# Reading a nanobody interface, one substitution at a time

The starting design is a 122-residue nanobody set against a DUF5615 domain-containing protein from unclassified Candidatus Rokubacteria. Every statement about binding here rests on computed structures and outcomes, with nothing measured in an experiment.

Target sequence: MPDDLVFAKAVAEERIVLTFDLDFGDLAALVRGQPARVTLFRLRNARRAHVVERLSAVLSASAAALERPVVVIVEDTRHRIRHLPIGGG

Starting nanobody: QVQLVESGGGSVQAGGSLRLSCAASGSDSEIHVMGWYRQAPGKQRELVAAIDTGGNANYADFVKGRFTISRDNAKNTVYLQMNSLKPEDTAVYYCKAYAFDFHGGIYVYSYWGQGTQVTVSS

Modelled complex:
């Protein structure tokens, strides 16, 4: 789990937080009530070059979505976008 | 620290063309994605186009083949060729860059230019 202070600073500065190993419950707790921009990698190939390729594709293909609070789930060949907040209530 | 400077904006009649340029300077950061956004008065800023270092480009639906994004990796410069301009294209156009930092992980930083005005008259 990211350090809470590092995460709060990233949210305040509208930065994209990268994470690899959260399940949905952990992710929902992390982003609850915050206008976060999170990219969750679920990759079988986690080599640096592949991560860079997938991240670049997401940033270019989903640039508009990333201007709002969002979770992007990145797999080896596709990604999914969920706008925050997660779960209606 | 990355600085982005746009140029090439101006006024043009409908049907005309403009070419925007955006040069990144002030760092030898690894800039992996560059793009163009626009904001018309009273509207939210919206993506126009984005491109990675490999030349893979993505466009907003409203572009419909009228605009072409390209980049010169050696100069860290992105271009937007805008053809068949319409009055609806009138906006401030902003350059954006994503720079990657690999110290202790993979970190992404974003940078914006000051914007350049494009005005398309009927």
């Amino acid at each position: 789990m990211p350090d809470d202070l590092v995460f709060a600073k990233a949210v305040a500065e509208e930065r994209i937080v990268l994470t690899f190993d959260l399940d949905f419950g952990d992710l929902a707790a992390l982003v609850r009530g915050q206008p976060a921009r999170v990219t969750l990698f679920r990759l079988r190939n986690a080599r640096r070059a592949h991560v860079v390729e997938r991240l670049s594709a997401v940033l270019s293909a989903s640039a508009a979505a990333l201007e709002r609070p969002v979770v992007v789930i990145v797999e080896d060949t596709r990604h999914r976008i969920r706008h925050l907040p997660i779960g209606g209530g | 620290q990355v600085q982005l400077v746009e140029s090439g904006g101006g006024s043009v009649q409908a049907g005309g063309s403009l070419r925007l340029s955006c040069a990144a300077s002030g760092s030898d950061s690894e800039i992996h994605v560059m793009g163009w956004y626009r904001q018309a008065p009273g509207k939210q800023r919206e993506l126009v186009a984005a491109i990675d270092t490999g030349g893979n480009a993505n466009y907003a639906d409203f572009v419909k083949g009228r605009f072409t994004i390209s980049r010169d990796n050696a100069k860290n410069t992105v271009y937007l060729q805008m053809n068949s301009l319409k009055p609806e294209d009138t906006a401030v156009y902003y350059c954006k860059a994503y720079a990657f930092d690999f110290h202790g992980g993979i970190y992404v930083y974003s940078y914006w230019g000051q914007g350049t005005q494009v005005t398309v008259s009927s």

Residues are numbered sequentially along each chain, without an antibody numbering scheme. The binder's CDR3 loop lays Y98, F100, F102, I106 and V108 over a largely hydrophobic target patch that includes I16, L18, V52, L55 and L59. CDR1 and CDR2 meet the helical stretch around the target's S56 and S60, while the binder's R45 and K96 form salt bridges with the target's E67.

## V33→I

Does the V33→I variant hold on to the target more tightly? Seemingly not; its predicted grip loosens. In CDR1, V33 rests against the target's S56, L59 and S60. Isoleucine adds just one carbon, yet the variant finds no reliable placement, which suggests little spare room against this helix.

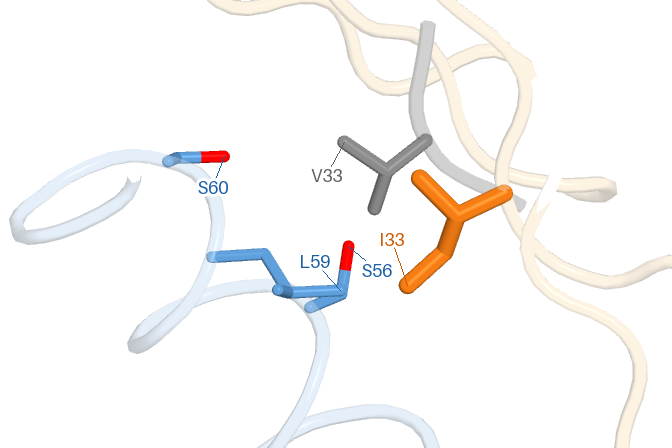
V33→I beside target S56, L59 and S60, with the old side chain gray, the new one orange and target residues blue. Throughout, dashed lines are the polar contacts of just the one model drawn; the description keeps to bonds found in a majority of the models.

## S29→L

Weaker or stronger: the binder with S29→L? Stronger, by prediction, so it becomes the best design so far. Neither side chain at this CDR1 position keeps a steady contact with the target. Elsewhere, the binder's N58 trades its earlier contacts with the target's S60 for a hydrogen bond to that residue's backbone. The contacts offer no clear explanation for the gain.

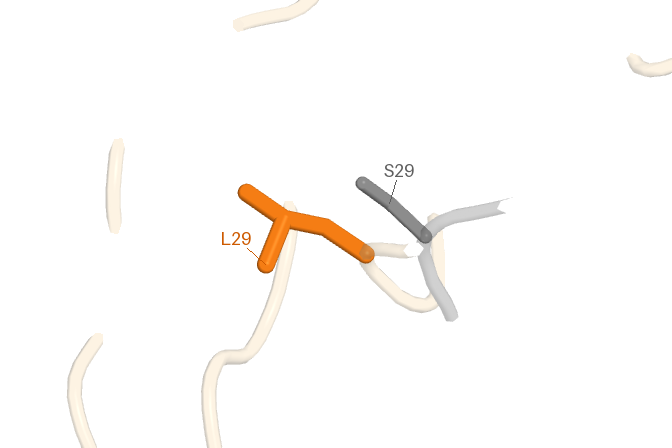
S29→L, with no target residue near enough to draw.

## N58→K

What does N58→K do to affinity for the target? It lowers the computed affinity. N58, in CDR2, hydrogen-bonds to the backbone of the target's S60 and leans on A61. With lysine, no dependable pose emerges. A short, neutral amide probably fits this close approach better than a long, charged chain.

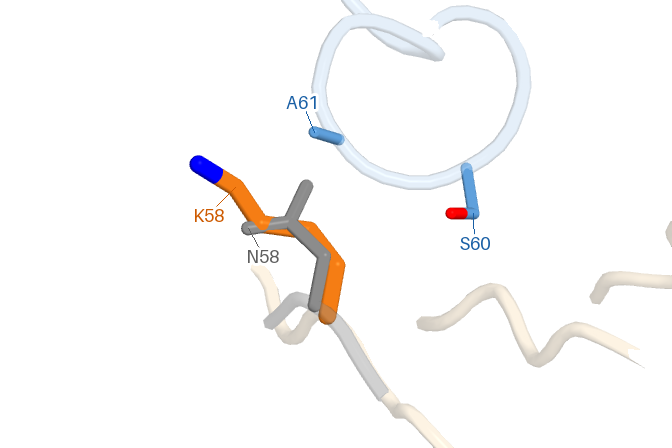
N58→K beside target S60 and A61.

## V108→I

Suppose we swap in V108→I. Is that an upgrade for binding? No, a predicted downgrade. V108 in CDR3 nestles against the target's L18 and L55, and the isoleucine variant cannot be placed with confidence. Both side chains are hydrophobic, so exact shape seems to matter here.

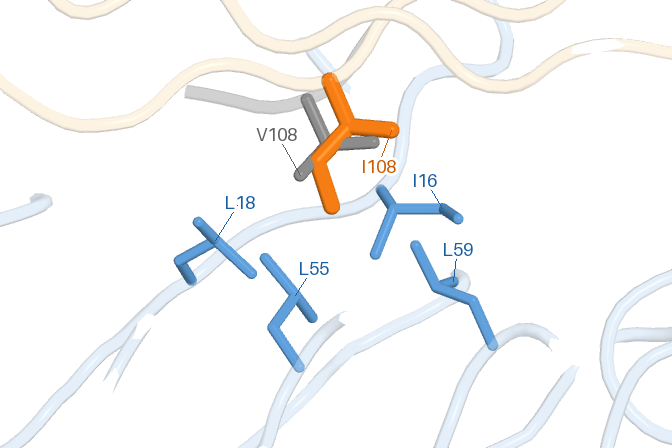
V108→I beside target I16, L18, L55 and L59.

## S110→P

Does S110→P cost us anything in binding? No, it brings a large predicted gain and is carried forward alongside L29. In CDR3, serine only grazes the target's E14, whereas proline sits against it.

The binder's V108 also gains a backbone-to-backbone hydrogen bond with the target's I16, and N58 gains a bond to the backbone of A61, though contacts with the target's V51 and L18 are lost. Proline restricts backbone rotation, so it may hold CDR3 in a shape that suits the target.

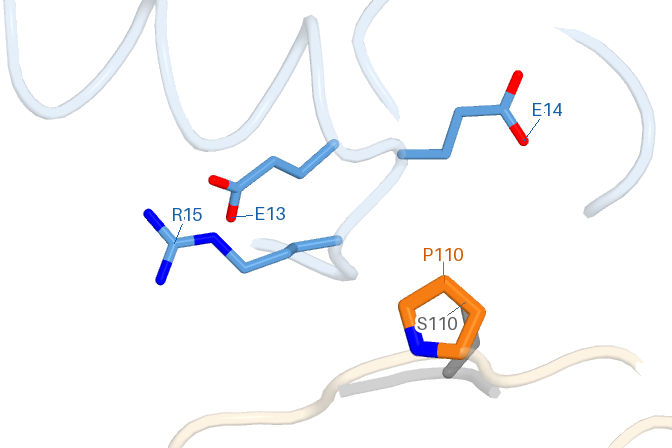
S110→P beside target E13, E14 and R15.

## Y109→Q

Is it true that Y109→Q impairs recognition of the target? Not true; modelled recognition stays steady, and we keep tyrosine. Y109 in CDR3 lies against the target's R15. Glutamine preserves that contact and hydrogen-bonds to both E13 and R15. New hydrogen bonds need not bring a gain, perhaps because these polar groups already bond well with water.

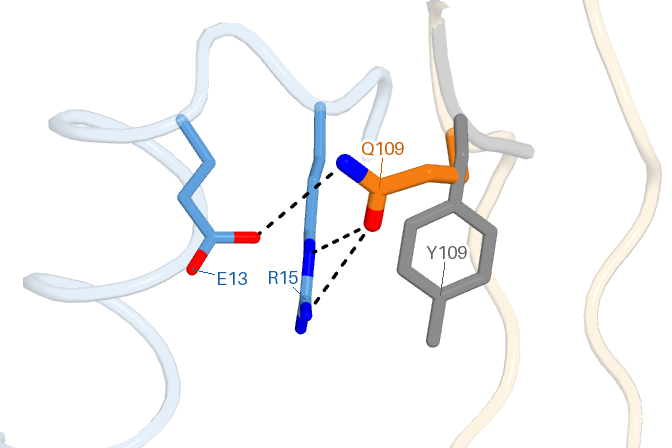
Y109→Q beside target E13 and R15.

## F100→D

Does the F100→D variant grip the target more firmly? Seemingly not; its computed hold weakens. The F100 ring in CDR3 covers the target's V52, L55 and L59, while aspartate makes no lasting contact. The binder's N58 also loses its bonds to the target's backbone. A small, charged group is probably a poor cover for this oily surface.

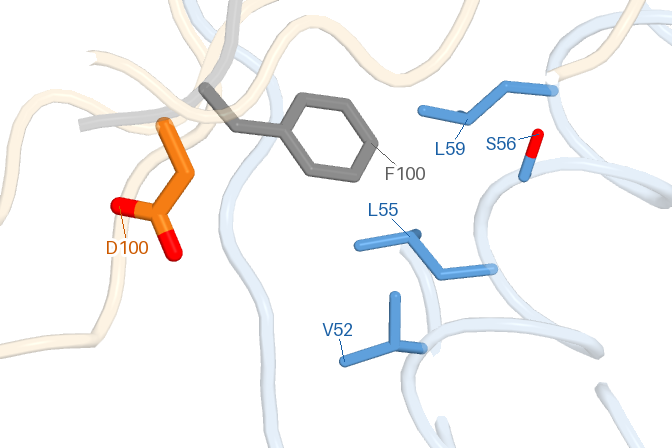
F100→D beside target V52, L55, S56 and L59.

## D52→K

Is the binder weaker or stronger with D52→K? Much weaker, by prediction. The binder's D52, in CDR2, just brushes the target's S56, A57 and S60. Lysine presses against S56 and A57 and forms a salt bridge with the target's E53, while the binder's H32 loses its hydrogen bond to S56. These contacts hardly explain so large a drop, but they show that a new salt bridge guarantees nothing.

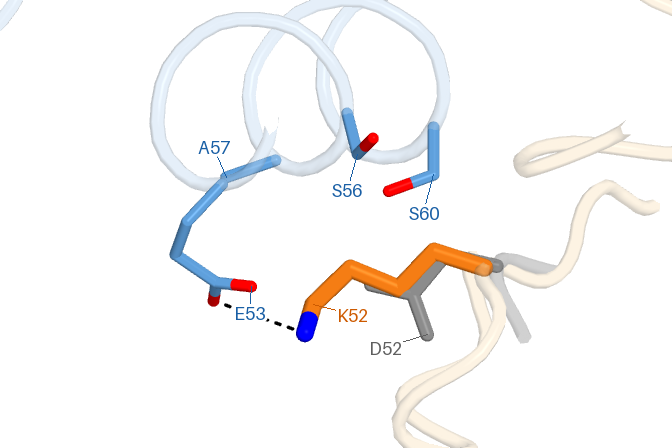
D52→K beside target E53, S56, A57 and S60.

## F100→Y

What does F100→Y do to affinity? Nothing meaningful; predicted affinity holds steady, and phenylalanine stays. Tyrosine keeps the contact with the target's L55 and exchanges V52 and L59 for L18. Set beside the aspartate result, this suggests that a large ring matters more than its exact footing.

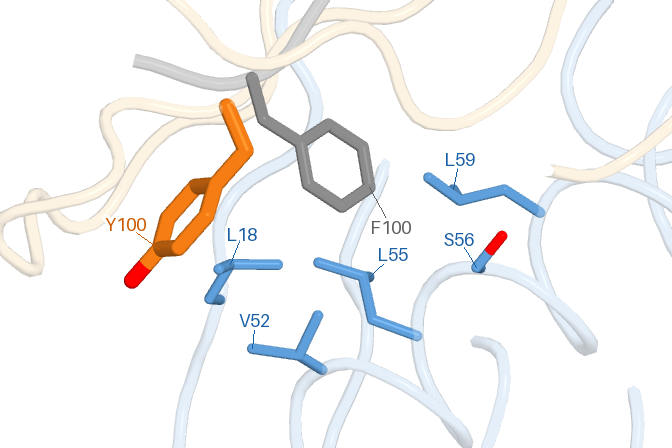
F100→Y beside target L18, V52, L55, S56 and L59.

## H32→R

Suppose we try H32→R. Would binding get an upgrade? Yes, a predicted upgrade, and R32 joins L29 and P110 in the best design so far. H32 in CDR1 hydrogen-bonds to the target's S56. Arginine also makes that bond, lies along V52 and S56, and forms a salt bridge with E53. Its length and positive tip seem well matched to a hydrophobic edge with an acid beside it. The lysine at binder position 52 reaches the same acid, so where the charge comes from appears to matter.

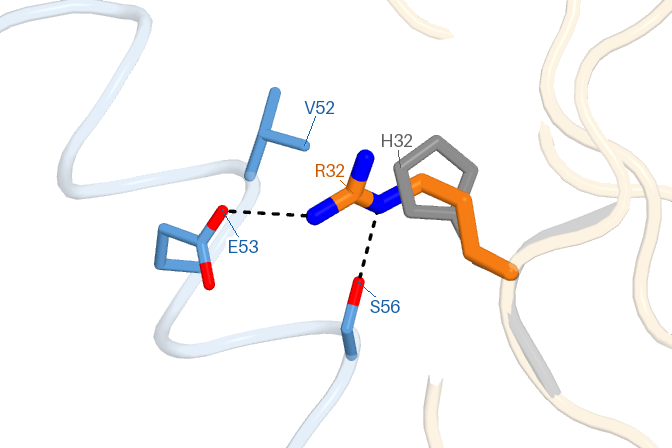
H32→R beside target V52, E53 and S56.

## Y98→L

Does Y98→L cost any binding? Yes, some modelled binding is lost. Leucine touches the same target residues as this CDR3 tyrosine, I16 and L59. However, the binder's R32 loses its salt bridge and V33 loses touch with the target's L59. The broad ring may support the surrounding interface in a way that a smaller side chain cannot.

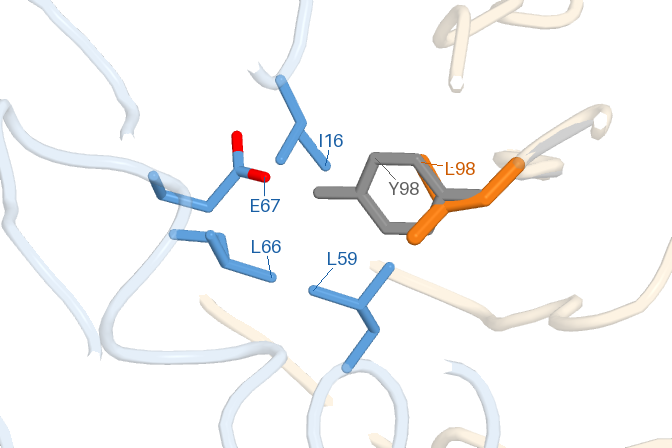
Y98→L beside target I16, L59, L66 and E67.

## Y98→I

Would it be true to say that Y98→I impairs recognition? True; predicted recognition suffers badly. Where tyrosine settles onto the target's I16 and L59, isoleucine leaves the binder without a trustworthy pose. Hydrophobicity alone seems insufficient, and branching close to the backbone may fit even less well than leucine's shape.

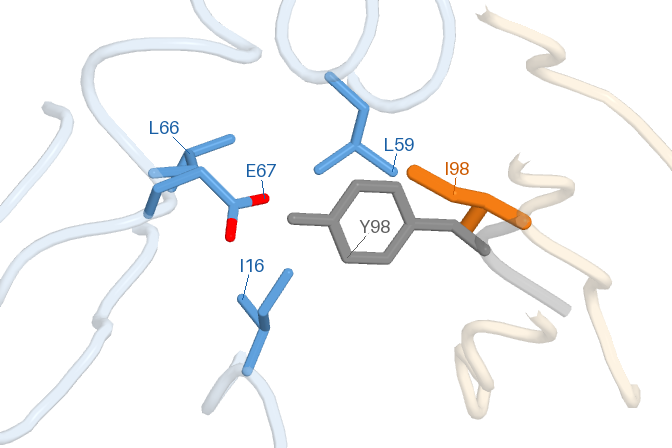
Y98→I beside target I16, L59, L66 and E67.

## A57→T

Does the A57→T variant cling more tightly? Seemingly not; its computed grip stays similar, and alanine remains. Neither residue at this CDR2 position has a steady contact with the target, which is consistent with the lack of effect.

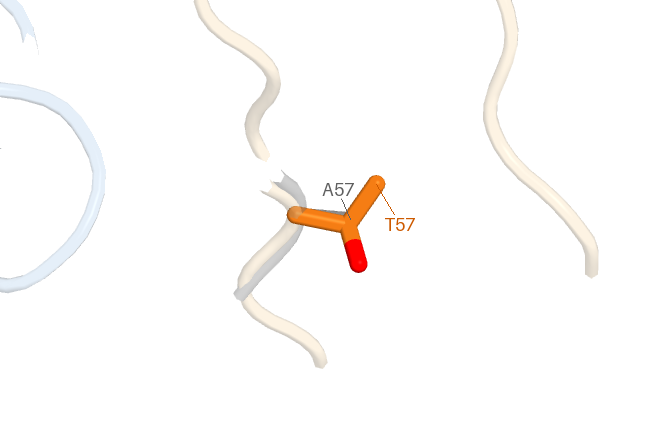
A57→T, with no target residue within drawing range.

## P110→S

Weaker or stronger: the binder with P110→S? Far weaker, the prediction says. Proline now rests on the target's E14 and R15, and serine merely skims E14. The backbone bond between the binder's V108 and the target's I16 disappears, as does the R32 salt bridge. That backbone bond arrives with proline and leaves with it, supporting the idea that proline organizes the loop.

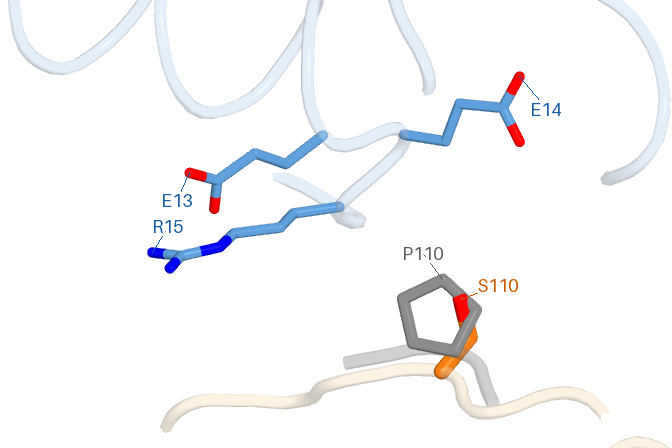
P110→S beside target E13, E14 and R15.

## V108→W

How does V108→W affect affinity? It sharply lowers the predicted affinity. At this stage V108 touches the target's I16 and bonds to its backbone. Tryptophan keeps the bond and spreads across L18, L55, S56 and L59 instead. Meanwhile the binder's F100 loses the target's V52, and the R32 salt bridge breaks. The bulky ring may be gaining contacts by displacing its neighbors.

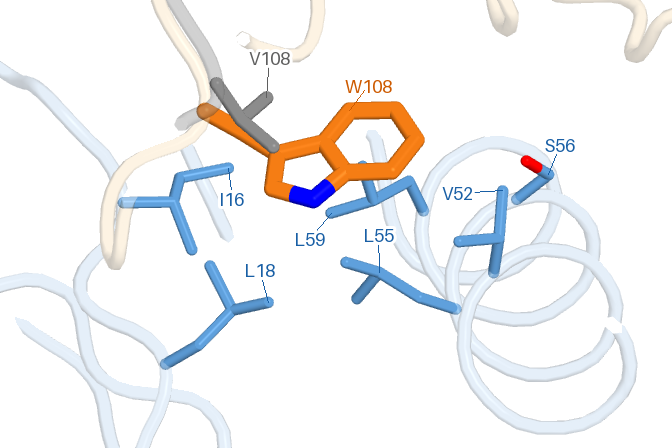
V108→W beside target I16, L18, V52, L55, S56 and L59.

## V108→A

Suppose we put in V108→A. Is that an upgrade? No, a large predicted downgrade. Alanine retains both the contact and the backbone bond with the target's I16. Yet the binder loses the R32 salt bridge, the bond from F102 to the target's R48, and P110's contact with R15. Since larger and smaller side chains both fare worse, valine may be the right size to seat the loop.

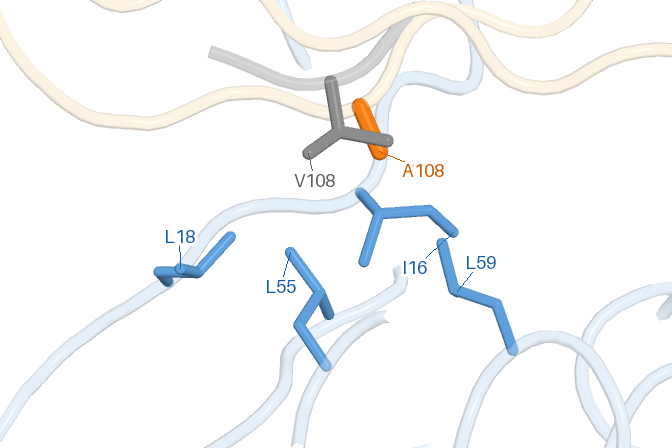
V108→A beside target I16, L18, L55 and L59.

## Y109→W

Does Y109→W cost us any binding? Yes, computed binding falls. Tyrosine now both lies against the target's R15 and hydrogen-bonds to it. Tryptophan touches E13 and R15 but lacks that bond, and the R32 salt bridge and P110's contact with R15 also go. Given that glutamine is tolerated, a well-placed polar group may count for more here than ring area.

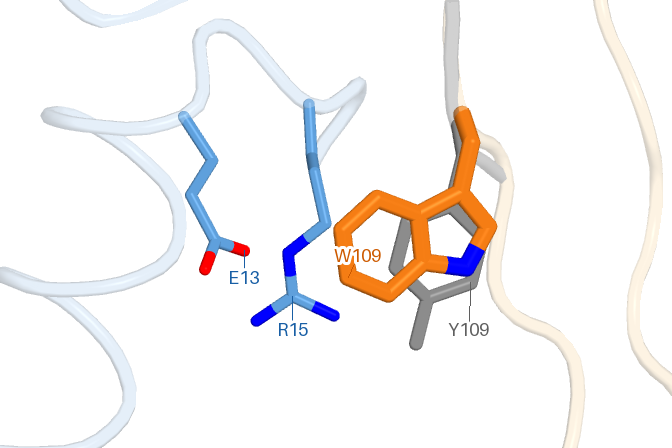
Y109→W beside target E13 and R15.

## What this target wants from a binder

The best design overall carries S29→L, H32→R and S110→P. It has a confidently modelled interface and is predicted to bind far better than the start.

Final nanobody: QVQLVESGGGSVQAGGSLRLSCAASGSDLEIRVMGWYRQAPGKQRELVAAIDTGGNANYADFVKGRFTISRDNAKNTVYLQMNSLKPEDTAVYYCKAYAFDFHGGIYVYPYWGQGTQVTVSS

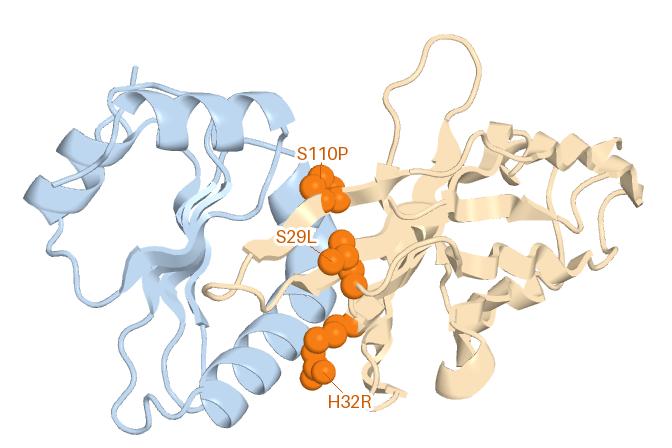
The whole final complex, with the target pale blue, the binder pale orange and side chains that differ from the start as orange spheres.

The predictions favor aromatic rings at binder positions 98 and 100, covering the target's hydrophobic patch around I16, L55 and L59. They favor valine at 108 and proline at 110, which appear to seat CDR3 along the target's E14 to I16, and a hydrogen-bonding tyrosine or glutamine at 109, facing R15.

Along the target's helix, they favor arginine at binder position 32 to reach E53, compact valine at 33, and asparagine at 58 to bond with the backbone of S60 and A61. Leucine at 29 helps for reasons that remain unclear. The binder's F102 and I106 near the target's R48, and its K96 salt bridge to E67, also contribute contacts but go untested.

The predictions argue against lysine at binder positions 52 or 58, aspartate at 100, leucine or isoleucine at 98, tryptophan at 109, and resizing the valines at 33 and 108 in the ways tried. Throughout, fit with the surrounding interface seems to matter more than adding contacts.